User: The target is an antitoxin Xre/MbcA/ParS-like toxin-binding domain-containing protein from Alphaproteobacteria: MSKRQVENVLTQKEAQALCRAALRLLKNWELTDAEAQIVLGCNEIAFGNEQQSPSEDMLLRAHLLLGIHTQLRVLFVDKRRGYQWVRKPNQIFSGMSALEVMMQRGVEGILQVKEYLEAENAH

The starting minibinder is: FDERRARRIIRRVIRRLKRRGIMSEDEPDDEVEEMLLRFLRIFGLNPTEEFYDDAFDLMAAFYEGYVNN

Here is the predicted structure of the unmutated complex.
Amino acid sequence: MSKRQVENVLTQKEAQALCRAALRLLKNWELTDAEAQIVLGCNEIAFGNEQQSPSEDMLLRAHLLLGIHTQLRVLFVDKRRGYQWVRKPNQIFSGMSALEVMMQRGVEGILQVKEYLEAENAH
Amino acid sequence: FDERRARRIIRRVIRRLKRRGIMSEDEPDDEVEEMLLRFLRIFGLNPTEEFYDDAFDLMAAFYEGYVNN
Repeated sequence: MSKRQVENVLTQKEAQALCRAALRLLKNWELTDAEAQIVLGCNEIAFGNEQQSPSEDMLLRAHLLLGIHTQLRVLFVDKRRGYQWVRKPNQIFSGMSALEVMMQRGVEGILQVKEYLEAENAH
Repeated sequence: FDERRARRIIRRVIRRLKRRGIMSEDEPDDEVEEMLLRFLRIFGLNPTEEFYDDAFDLMAAFYEGYVNN
């Protein structure tokens, strides 16, 4: 996903709405609020006290996370198995879970997880 | 992107938003439908009937963030 596609189409209201949708998705993965904030790259100031638009980085993360959700729904018929997979240690990620990769590596980690799932769904 | 299917699912979402009191019965359906369709198109989300509950959760969160912002 190019940076231009995300930025050129979004109003401030739409950008905030996207990030709320991404947070709802992460809650459905049973992430804690702290884990979700780390993965999305936000803090409470971004959504409340400063009343600022989400950063380009946060918007990119939100978009990639929605893509991961789509891939999980294709890969796992039972949605709970997909959500459990996110927390499961995985040899592909050197013993880390997909969640740990996303928390530790930001956008790069989220993209790594998304690309892995896309490759799995292509076979 | 299957616009016809997306609109069908969006209309179902709108009915549920109204039933839950999240969306006013007086709010124009067509304006909310276009807003939600724009959300789906921008982010490449192709909802299906099989995954309706997930689609509802995402679109409800988007709607609430949009109208209460």

Where do they meet?

Model: The site is mostly helical. Binder helices 2 and 3 cover the target's nonpolar Leu10, Leu18, Ala21, Leu25 and Leu66, and form salt bridges to its Glu14 and Arg73. All structures and binding effects here are computed predictions, not measurements.

User: What does R38K do in helix 2?

Model: It is computed to be neutral. Lysine keeps the positive charge, the salt bridge to target Glu14 and the hydrogen bond to the backbone of target Val9. The baseline, meaning the best design so far, retains arginine.

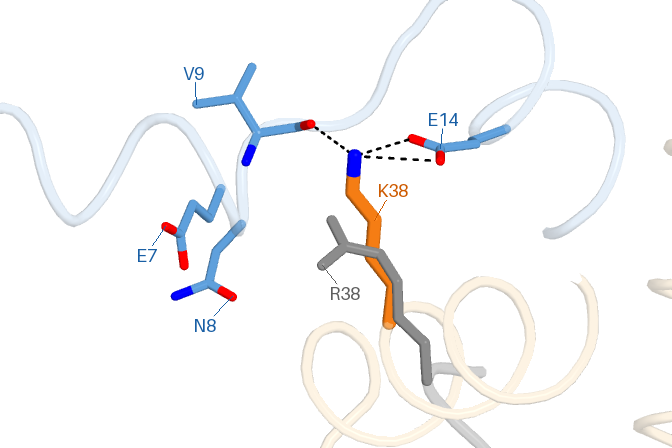
R38K is shown with the old side chain in gray, the new in orange, and target residues including Val9 and Glu14 in blue. Dashes in these pictures mark polar contacts in a single prediction; the text goes by what most predictions agree on, which may be fewer bonds.

User: And Y66F, in helix 3?

Model: No real change is expected. Either ring rests against target Lys13 and Glu14, so the hydroxyl seems dispensable.

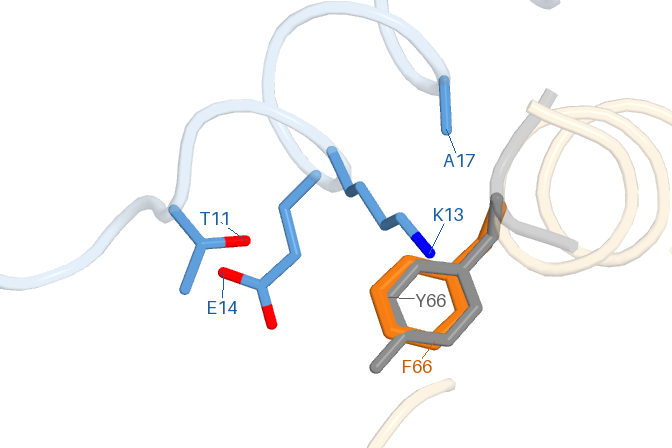
Y66F is shown with target Lys13, Glu14 and Ala17.

User: What about N69K at the binder's tail?

Model: This mutant is predicted to match the baseline. Asparagine touches target Lys13 and hydrogen-bonds to Gln16, whereas lysine only grazes Arg20. A new hydrogen bond from binder Asp54 to target His69 may compensate.

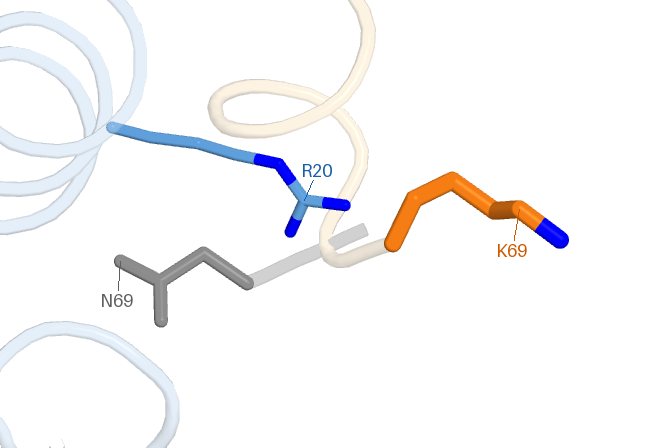
N69K appears beside target Arg20, with the old binder superimposed on the new pose.

User: Does I42V in helix 2 matter?

Model: It is expected to make little difference. The smaller valine still meets target Leu10 and adds Val6 and Val9, without evident benefit.

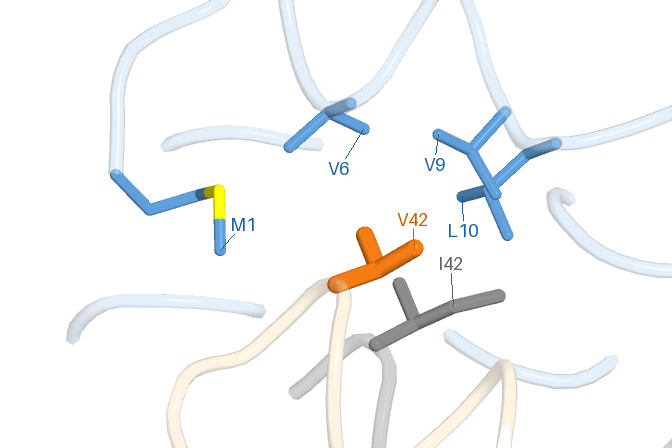
I42V is shown with target Val6, Val9 and Leu10.

User: How does F62D fare in helix 3?

Model: It is expected to hurt. Phenylalanine lies against target Glu14 and Ala17, while the mutant cannot be placed reliably. Losing the ring and bringing a negative charge near Glu14 are plausible causes.

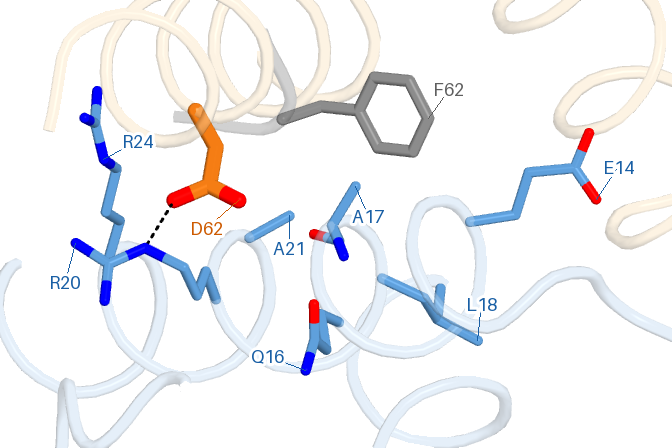
F62D is shown with target Glu14, Ala17 and Leu18.

User: And F62Y?

Model: That is computed to be strongly favorable, and it becomes the baseline. The ring keeps target Ala17 and trades Glu14 for Leu18, perhaps a better partner for an aromatic surface. Binder Asp57 and Leu58 also gain contact with target Arg24, though contacts with target Leu10 and His69 are lost elsewhere.

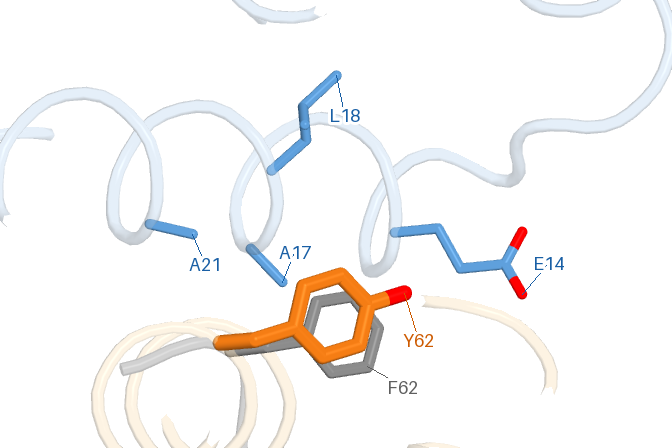
F62Y is shown with target Glu14, Ala17, Leu18 and Ala21.

User: What happens with D57N on the same helix?

Model: The mutation is computed to be unfavorable. Asparagine still touches target Arg24 and gains a hydrogen bond to target Asn28, but it gives up the Arg24 salt bridge. The charge appears to be worth more, and aspartate stays.

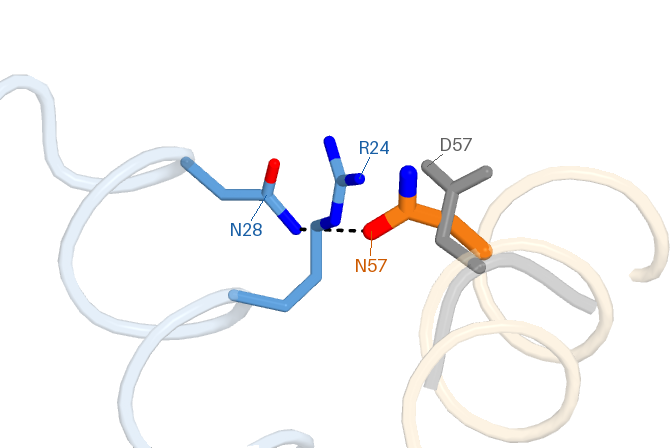
D57N is shown with target Arg24 and Asn28.

User: What about F43Y in helix 2?

Model: The predicted effect is neutral. Tyrosine keeps target Leu18, His63 and Leu66 and adds a backbone hydrogen bond to Thr70, but loses Val6 and Leu10. These changes may cancel out.

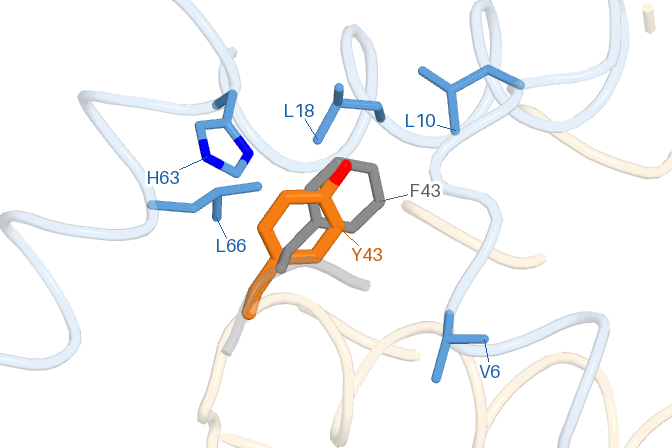
F43Y is shown with target Leu10, Leu18, His63 and Leu66.

User: And F51T, in the loop before helix 3?

Model: It is expected to help, and the baseline takes it on. Threonine keeps target Arg73 while letting go of Val77. Elsewhere, binder Asp57 gains a hydrogen bond to target Asn28, and binder Asp54 loses a salt bridge to target Lys79. These mixed changes do not clearly explain the gain.

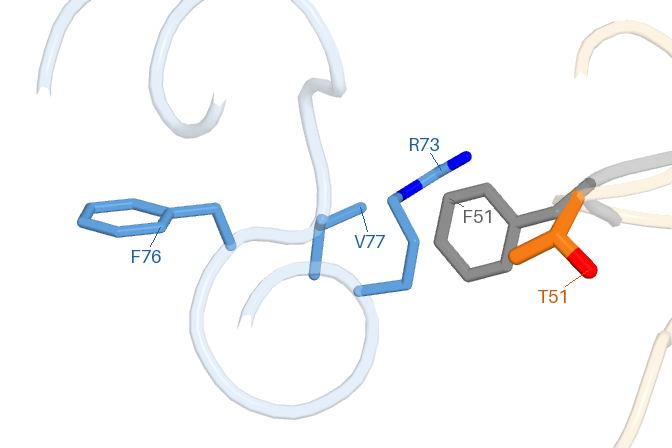
F51T is shown with target Arg73, Phe76 and Val77.

User: What does D54S do in helix 3?

Model: It is computed to be about even with the baseline, so aspartate remains. Serine touches target Arg73 but lacks the salt bridge to it and the hydrogen bond to target Tyr83. The binder shifts and its Asp57 pairs with Arg73 instead, which may cover the loss.

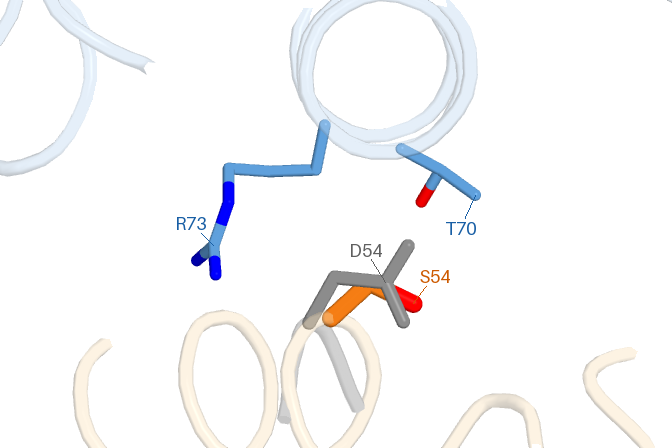
D54S appears with target Thr70 and Arg73, with the old binder superimposed on the new pose.

User: And D54Y?

Model: This one is expected to hurt. Tyrosine loses the same polar bonds and merely brushes target His69. No replacement salt bridge appears, which may be why it differs from serine.

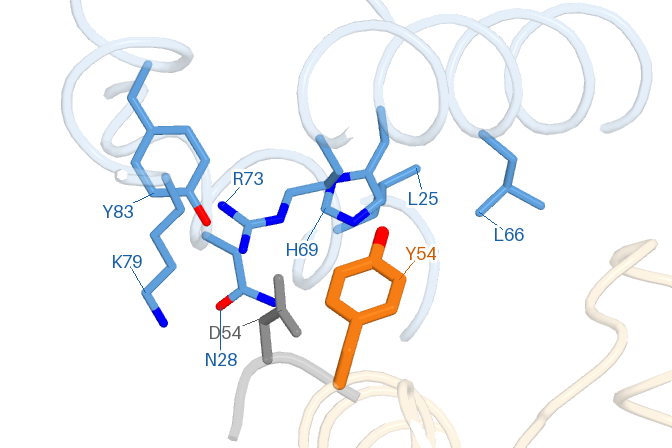
D54Y is shown with target His69, Arg73 and Tyr83.

User: Back at the tail, how does N69S do?

Model: It is computed to be favorable and is carried forward. Like asparagine, serine touches target Gln16, and now both it and binder Tyr66 make backbone hydrogen bonds with target Lys13. The smaller residue may let the tail settle closer.

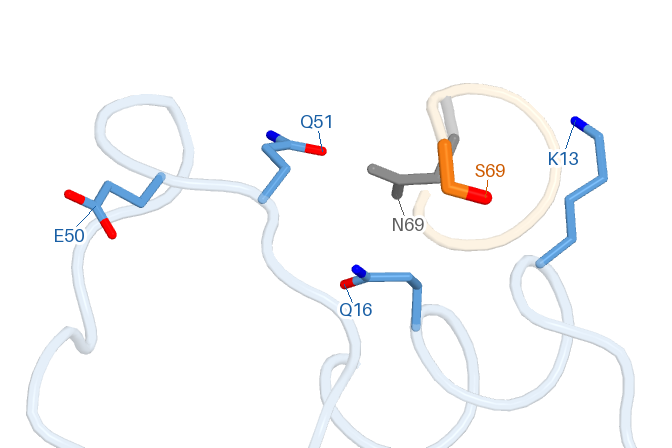
N69S is shown with target Lys13 and Gln16.

User: What about F43I?

Model: Isoleucine is expected to help, giving a new baseline. It keeps target Leu66 and adds a backbone hydrogen bond to Thr70, while giving up Leu10, Leu18 and His63. Binder Phe39 and Ile42 now reach target Leu18, and Ile42 makes a backbone hydrogen bond with target His63. Removing the ring seems to make room for these neighbors.

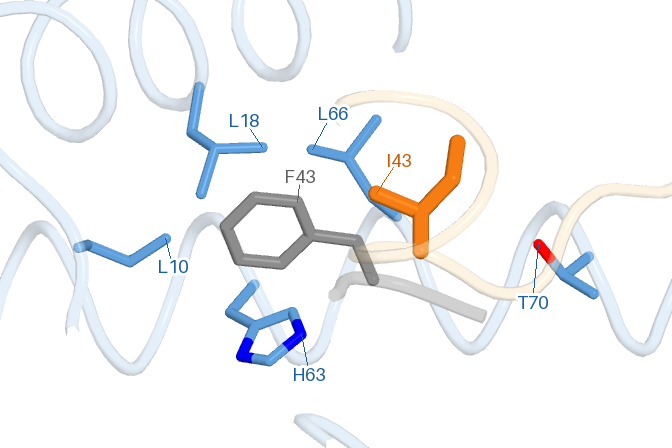
F43I is shown with target Leu18, His63, Leu66 and Thr70.

User: And I43M from there?

Model: It is computed to be unfavorable. The contacts with target Leu66 and Thr70 persist, so they offer no explanation. Flexible methionine may cost more to hold in place than branched isoleucine.

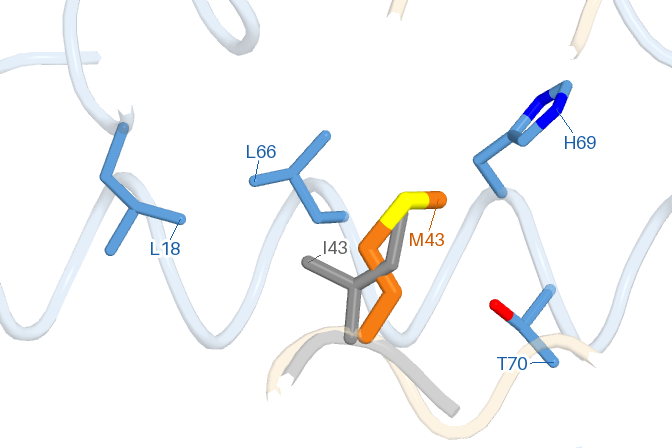
I43M is shown with target Leu66 and Thr70.

User: How about L45P, in the loop after helix 2?

Model: Proline is expected to hurt. It sits against target Thr70 and Val74, whereas leucine only skims His69 and Thr70. However, binder Ile42 loses target Leu10 and its hydrogen bond with target His63, suggesting that the stiffer loop disturbs the helix end.

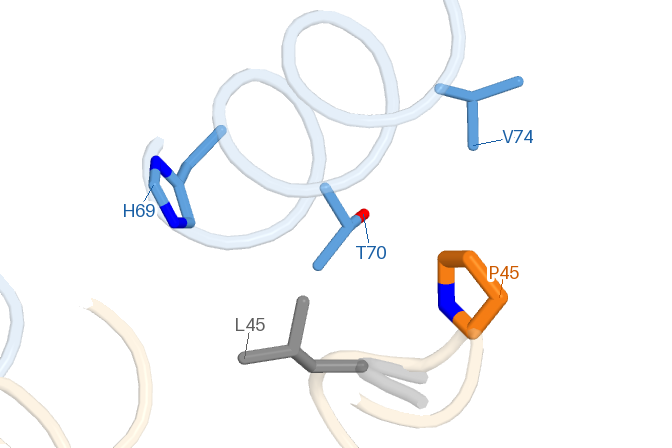
L45P is shown with target His69, Thr70 and Val74.

User: What does Y66N do?

Model: It is computed to be highly unfavorable. Tyrosine covers target Lys13, Glu14 and Ala17, and the mutant has no dependable bound arrangement. Since phenylalanine is tolerated in the starting design, the missing ring is the likely cause.

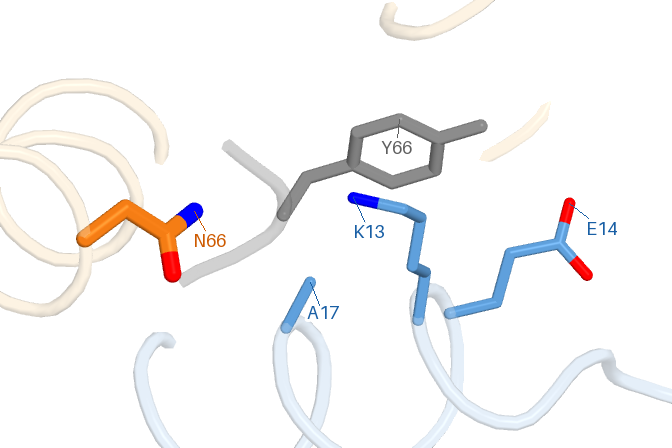
Y66N is superimposed on the earlier design's pose, beside target Lys13, Glu14 and Ala17.

User: Which design is best overall?

Model: F43I/F51T/F62Y/N69S is computed to be far more favorable than the start, with a confidently modelled interface. Its sequence is: FDERRARRIIRRVIRRLKRRGIMSEDEPDDEVEEMLLRFLRIIGLNPTEETYDDAFDLMAAYYEGYVNS

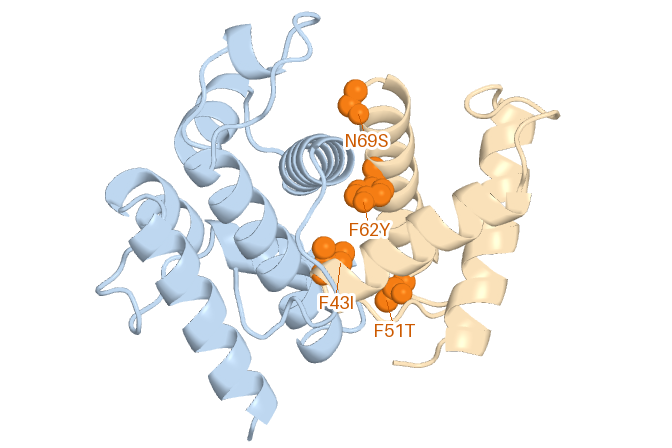
The whole complex shows the target in pale blue and the binder in pale orange, with side chains that differ from the start as orange spheres.

User: So what does this target want from a binder?

Model: The predictions favor a nonpolar center, with binder Phe39, Ile42, Ile43 and Leu58 covering the target's leucines. At binder position 43, isoleucine is preferred to a ring or methionine. Positions 62 and 66 call for aromatic rings near target Ala17, with tyrosine much preferred at 62.

Around that center, the models favor complementary charges: a positive residue at binder position 38 for target Glu14, binder Asp57 for target Arg24, and binder Asp54 for target Arg73, though serine is tolerated at 54. Small polar residues suit the binder's loop and tail, namely Thr51 and Ser69.

The binder changes to avoid, by these predictions, are small polar or acidic replacements for the rings at 62 and 66, loss of the charge at 57, a bulky ring at 54, methionine at 43 and proline at 45.